Mutating a nanobody against a Chryseolinea GNAT acetyltransferase domain

Target, from a Chryseolinea acetyltransferase (GNAT) domain-containing protein: MFFTIHHRNPTLAEYQTLRQRVSWPAFDDALAGAGLSKSLFSVVIQNEHGHTVGMGRIVGDDALYFNIHDVIVVPECQRQGVGKMIVKELLAYADKKGGTNSQIGLSSSKGREAFYRAFGFTERPNDRMGAGMVLVKK

Starting nanobody: QVQLQESGGGLVQAGGSLRLSCAGSGRTSDILQMAWFRQAPGKEREFVSSIFWDDGGAVYRDSVKGRFTIARDNAANAVYLQMNSLKPEDTAVYYCAATLRGDGKIYWGQGTQVTVSS

The site combines the target's N-terminal segment, Met1 to His7, with its loop residue Glu48 and a mostly helical stretch from Gln80 to Ala92. In the starting design, nanobody Gln33, Ala35, Phe37, Phe47, Ala97, Thr99 and Ile106 surround target Phe2. Nanobody Phe52 reaches target Phe3 and Met85, while nanobody Asp54, Asp55 and Arg101 pair with charges on the helix.

All structures and binding effects here are predicted by computation, and none is measured in a laboratory. Numbering is sequential along each chain, not an antibody scheme. Every mutation is in the nanobody, and each mutant is made from and compared with the running best, initially the starting design.

1. p.Ala97Asp/p.Asp103Glu is predicted to be strongly deleterious. In CDR3, Ala97 lies against target Phe2, while Asp103 only grazes target Ile5. The mutant cannot be placed reliably, so its contacts are unknown. A charge beside the aromatic ring is a plausible cause, though the two mutations are not separated.

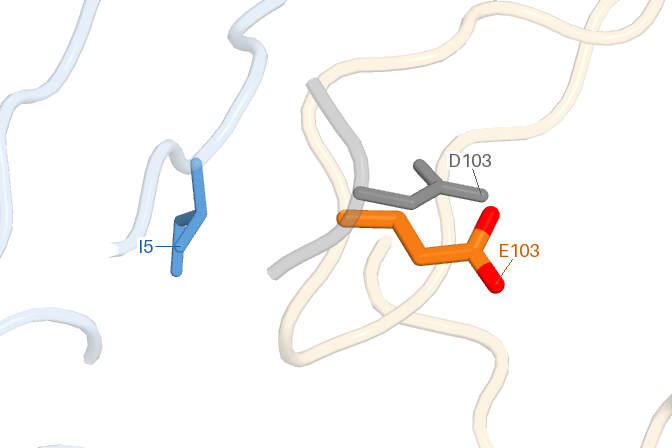
p.Asp103Glu near target Ile5, overlaid on the earlier design's pose, with the old side chain gray, the new one orange and the target blue. The close-ups each come from a single predicted structure, whose polar contacts are dashed; the text goes by what most predictions agree on, which may be fewer bonds.

2. With p.Phe52Leu/p.Asp55Ser, the modelled interaction gets weaker. In CDR2, Phe52 covers target Phe3, Gln80, Gly81 and Met85, whereas leucine keeps only Met85. Ser55 gives up the salt bridge to target Lys84. Nanobody Asp54 also loses that lysine, and nanobody Leu32 loses target Met85. Both reduced packing and lost charge pairing may contribute.

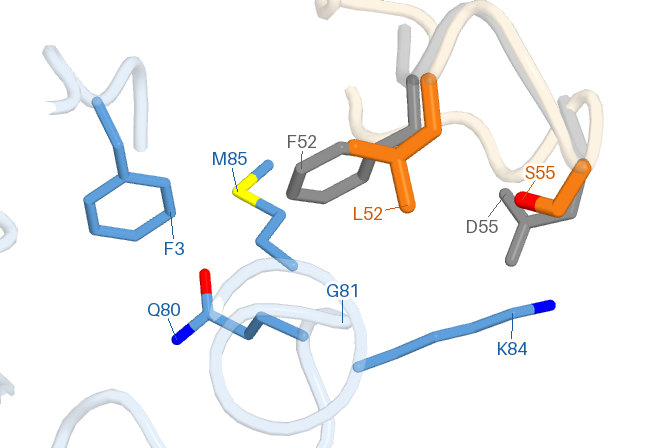
p.Phe52Leu/p.Asp55Ser with target Phe3, Gln80, Gly81, Lys84 and Met85.

3. p.Leu32Thr is predicted to be beneficial, and the mutant becomes the running best. Leucine at this CDR1 position rests on target Ile5 and Met85, and the smaller, more polar threonine retains just Ile5. The contacts do not explain the gain.

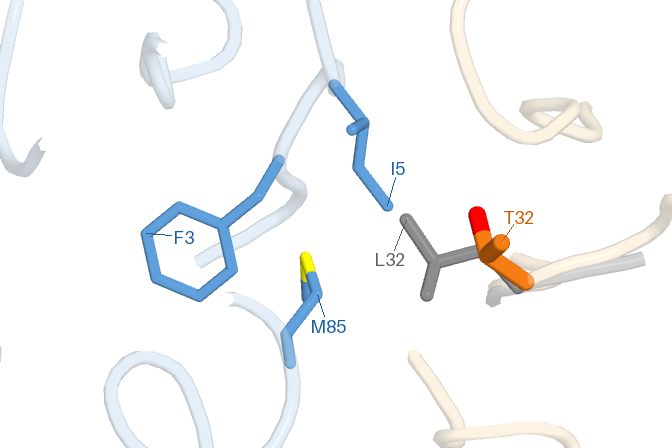
p.Leu32Thr with target Phe3, Ile5 and Met85.

4. p.Ala35Ile/p.Gly102Tyr makes the modelled interaction much weaker. Ala35 in CDR1 touches target Phe2, and Gly102 in CDR3 forms a main-chain hydrogen bond with target Ile5. No dependable pose emerges for the mutant. Both mutations enlarge a small residue, so crowding at either position is possible.

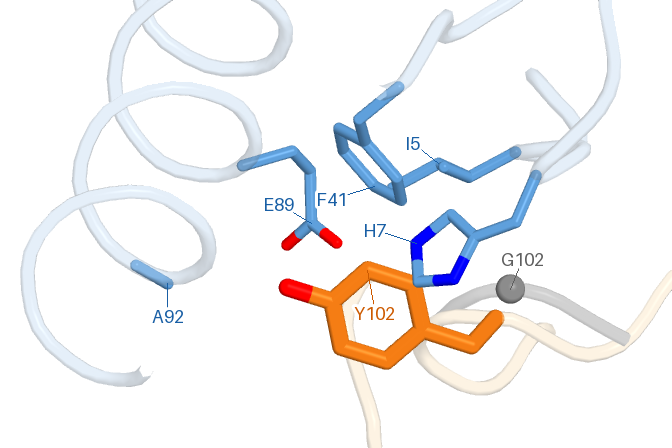
p.Gly102Tyr overlaid on the earlier design's pose, with target Ile5, His7, Phe41, Glu89 and Ala92.

5. p.Asp54Gly is predicted to be deleterious. In the running best, Asp54 of CDR2 forms a salt bridge with target Lys88, whereas glycine makes no lasting contact. This suggests that a polar partner for the lysine is useful, although glycine may also loosen the loop.

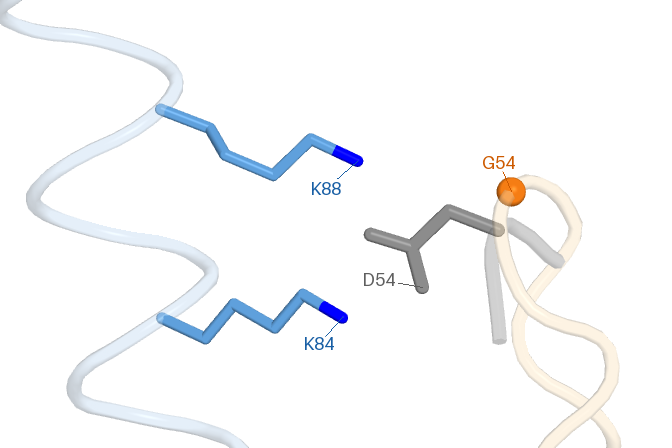
p.Asp54Gly with target Lys84 and Lys88.

6. With p.Thr32Phe/p.Val59Asn, the modelled interaction gets stronger, and both mutations are carried forward. Phe32 keeps target Ile5 and adds Met85, hydrophobic partners that suit an aromatic ring. Position 59 in CDR2 only brushes target Met1 and Gln80, before and after. Elsewhere, nanobody Phe52 loses target Gln80, and nanobody Gly104 loses its backbone hydrogen bond to target Ile5. The added packing may outweigh these losses, but neither mutation is tested alone.

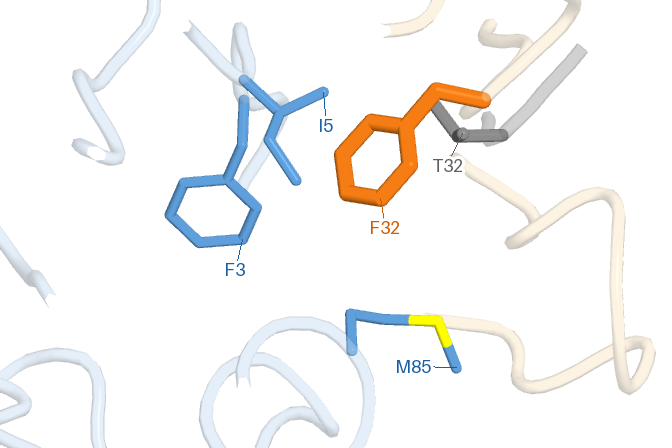
p.Thr32Phe with target Phe3, Ile5 and Met85.

7. p.Asp55Asn/p.Ile106Val is predicted to be strongly deleterious. Asparagine resembles aspartate in shape but has no charge, and the salt bridge to target Lys84 disappears. In CDR3, Ile106 spans target Phe2, Thr4 and Glu48, while the shorter valine reaches only Phe2. Each apparently conservative mutation removes an interaction, and either could be responsible.

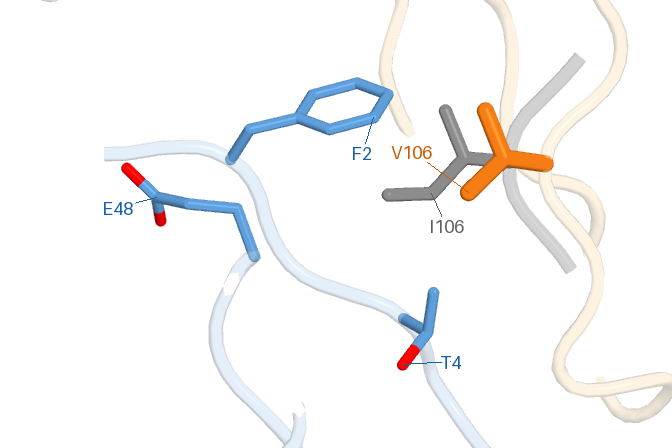
p.Ile106Val with target Phe2, Thr4 and Glu48.

8. p.Asp54Ser/p.Thr99Ser is predicted to be beneficial and gives the new running best. Ser54 replaces the salt bridge to target Lys88 with a hydrogen bond, so unlike glycine it still engages the lysine. In CDR3, Ser99 preserves threonine's packing against target Phe2 and Thr4 and its hydrogen bond to the target Phe3 backbone. A charge at position 54 thus seems dispensable, but the source of the gain is unclear.

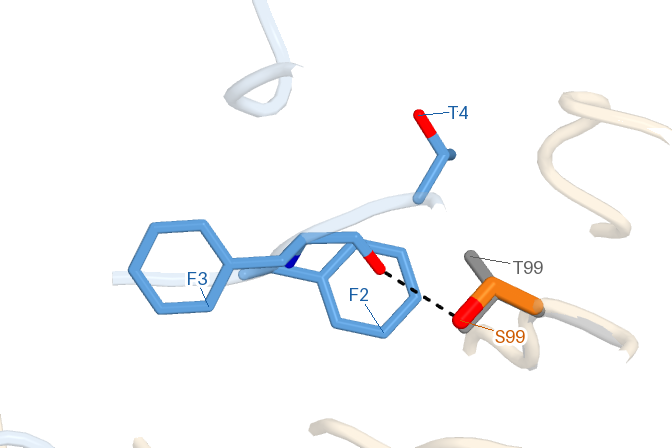
p.Thr99Ser with target Phe2, Phe3 and Thr4.

9. With p.Ser99Arg/p.Gly102Arg, the modelled interaction gets far weaker. Ser99 and Gly102 hydrogen-bond to the target backbone at Phe3 and Ile5, respectively, and the mutant yields no trustworthy pose. Long, charged side chains probably fit poorly so close to the strand.

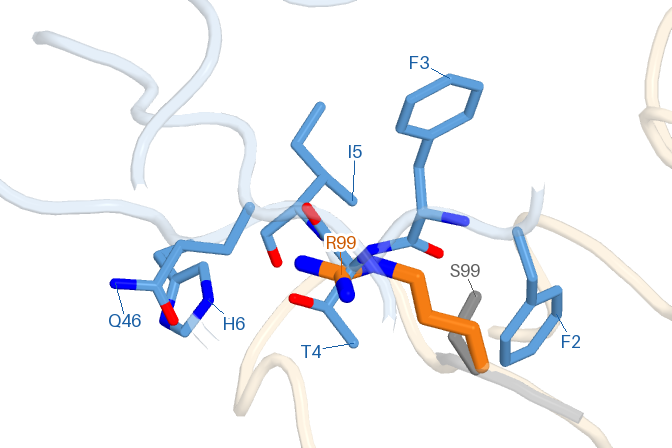
p.Ser99Arg overlaid on the earlier design's pose, with target Phe2 to His6 and Gln46.

10. p.Asn59Val/p.Ser99Thr, which restores two starting residues, is predicted to be strongly deleterious. In the running best, Asn59 now rests against target Gln80 and hydrogen-bonds to its backbone, a bond valine's side chain cannot make. Thr99 has the same contacts as serine. Nanobody Phe32 loses target Phe3, although nanobody Gln33 gains a hydrogen bond to the target Met1 backbone. Losing the Asn59 bond is a plausible cause, but an indirect effect of threonine remains possible.

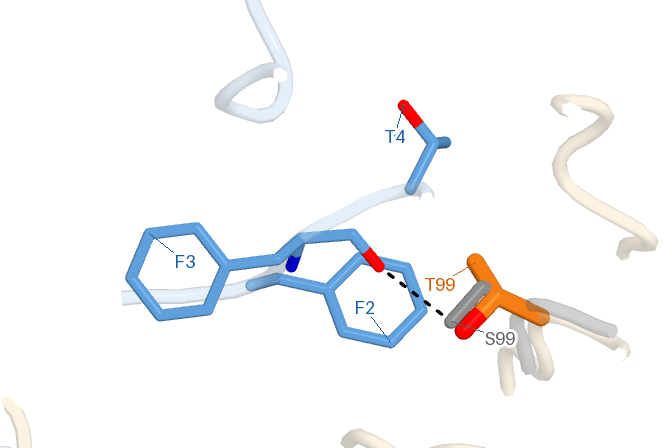
p.Ser99Thr with target Phe2, Phe3 and Thr4.

11. p.Leu100Gln/p.Gly104Leu makes the modelled interaction weaker. In CDR3, position 100 skims target Ile5 with either side chain. Gly104 has only glancing contact with target Thr4, Ile5 and His6, whereas leucine settles against His6, and nanobody Arg101 gains packing on target Ile5. These added contacts leave the loss unexplained.

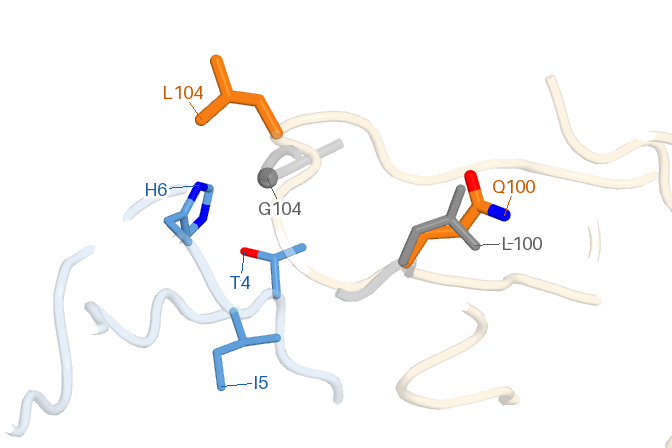
p.Leu100Gln/p.Gly104Leu with target Thr4, Ile5 and His6.

12. p.Phe32Gly/p.Leu100Ile is predicted to be strongly deleterious. Phe32 bridges target Phe3, Ile5 and Met85, while glycine hardly reaches Ile5. Position 100 stays peripheral. Nanobody Asn59 loses its hydrogen bond to target Gln80, and new packing by nanobody Phe52 and Arg101 does not compensate. Removing the ring probably leaves a hydrophobic patch poorly covered.

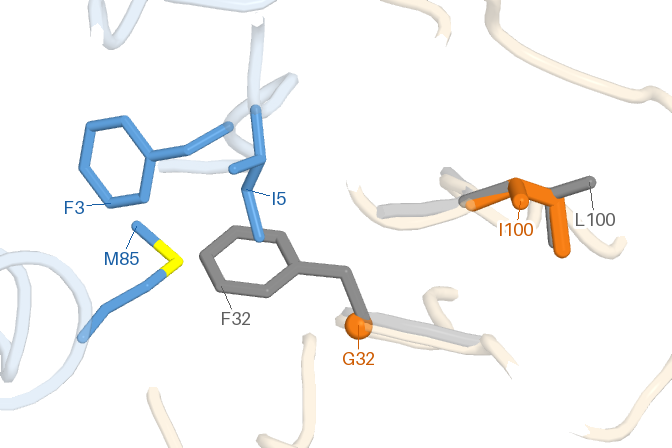
p.Phe32Gly/p.Leu100Ile with target Phe3, Ile5 and Met85.

13. With p.Ala97Tyr/p.Arg101Thr, the modelled interaction gets much weaker. Ala97 adjoins target Phe2, and Arg101 in CDR3 forms a salt bridge with target Glu89. The mutant's placement is too uncertain to assign contacts. Tyrosine may overfill the pocket, and threonine cannot supply the positive charge.

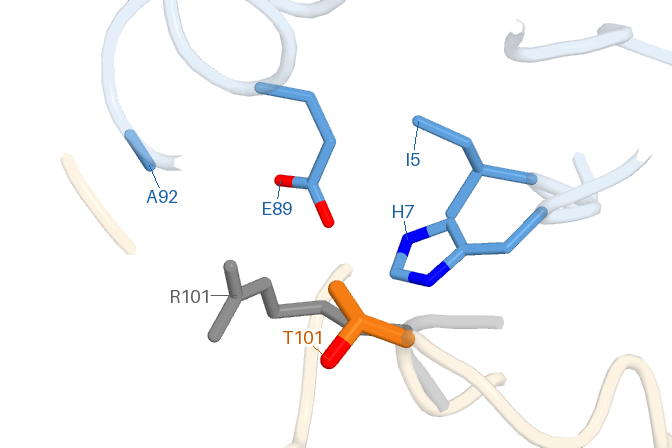
p.Arg101Thr overlaid on the earlier design's pose, with target Ile5, His7, Glu89 and Ala92.

14. p.Phe32Met/p.Ser50Gly is predicted to be deleterious. Met32 keeps target Ile5 and Met85 but exchanges Phe3 for Glu89. In CDR2, Gly50 lacks the hydroxyl that bonds to the target Met1 backbone. Nanobody Asn59 shifts its hydrogen bond from target Gln80 to Met1, and nanobody Phe52 and Arg101 gain packing. These adjustments apparently fall short of replacing what is lost.

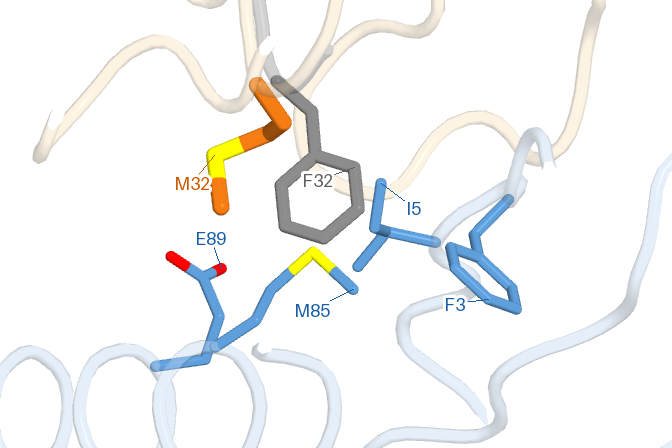
p.Phe32Met with target Phe3, Ile5, Met85 and Glu89.

15. p.Phe32Ser/p.Leu100Arg weakens the modelled interaction. Ser32 loses target Phe3 and merely grazes Ile5 and Met85, while Arg100 stays at the edge of the interface. Nanobody Phe52, Asn59 and Ile106 lose interactions with target Phe3, Gln80 and Glu48, respectively. Nanobody Arg101 gains packing on target Glu89, and nanobody Gly104 regains its backbone bond to target Ile5. Reduced hydrophobic coverage is again a likely contributor.

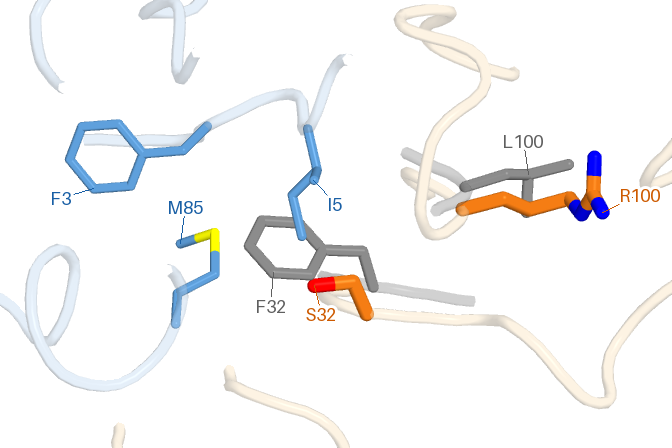
p.Phe32Ser/p.Leu100Arg with target Phe3, Ile5 and Met85.

16. p.Ser50Ile/p.Lys105Asn is predicted to be strongly deleterious. Ser50 hydrogen-bonds to the target Met1 backbone, whereas Lys105 in CDR3 scarcely meets target Thr4. The mutant has no reliable pose. A bulky side chain without a hydroxyl at position 50 is the likelier cause, though this is not isolated.

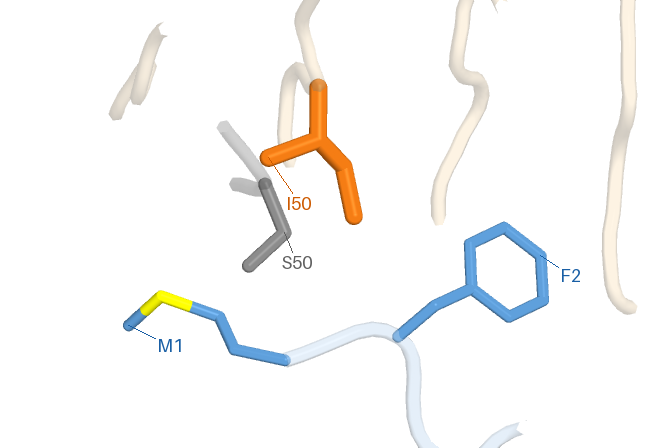
p.Ser50Ile with target Met1 and Phe2.

The overall best is mutant 8, which differs from the start by p.Leu32Phe/p.Asp54Ser/p.Val59Asn/p.Thr99Ser. Its modelled interaction is much stronger than the starting design's, and its interface is predicted with confidence.

Final nanobody: QVQLQESGGGLVQAGGSLRLSCAGSGRTSDIFQMAWFRQAPGKEREFVSSIFWSDGGANYRDSVKGRFTIARDNAANAVYLQMNSLKPEDTAVYYCAASLRGDGKIYWGQGTQVTVSS

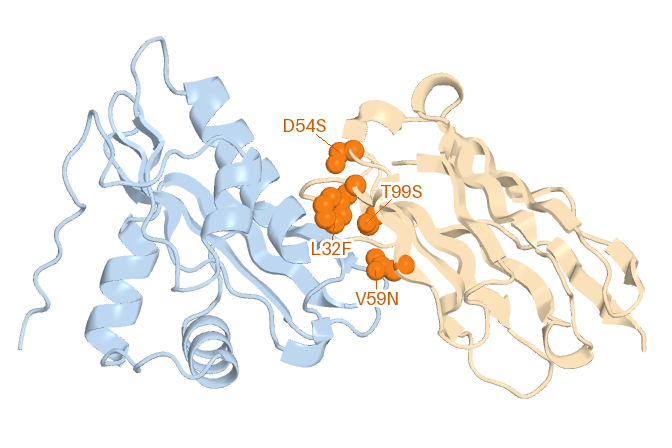
The final complex, with the target pale blue, the nanobody pale orange and the side chains that differ from the start as orange spheres.

The predictions favor a snug pocket for target Phe2, built from nanobody Gln33, Phe37, Phe47 and Ile106, with small residues at 35, 97 and 99. They also favor hydrogen bonds to the target backbone: from nanobody Ser50 to Met1, Gln33 and Ser99 to Phe3, Gly102 to Ile5, and Asn59 to Gln80. Aromatic rings at nanobody positions 32 and 52 cover the hydrophobic patch around target Phe3, Ile5 and Met85. Along the helix, the favored binder offers an acid at 55 to target Lys84, a hydrogen-bonding side chain at 54 to target Lys88, and arginine at 101 to target Glu89.

The predictions disfavor bulky or charged replacements at nanobody positions 35, 50, 97, 99 and 102, glycine at 32, 50 or 54, a neutral residue at 55 and a shorter side chain at 106. Most of these preferences come from paired mutations, so their assignment to individual positions remains an inference.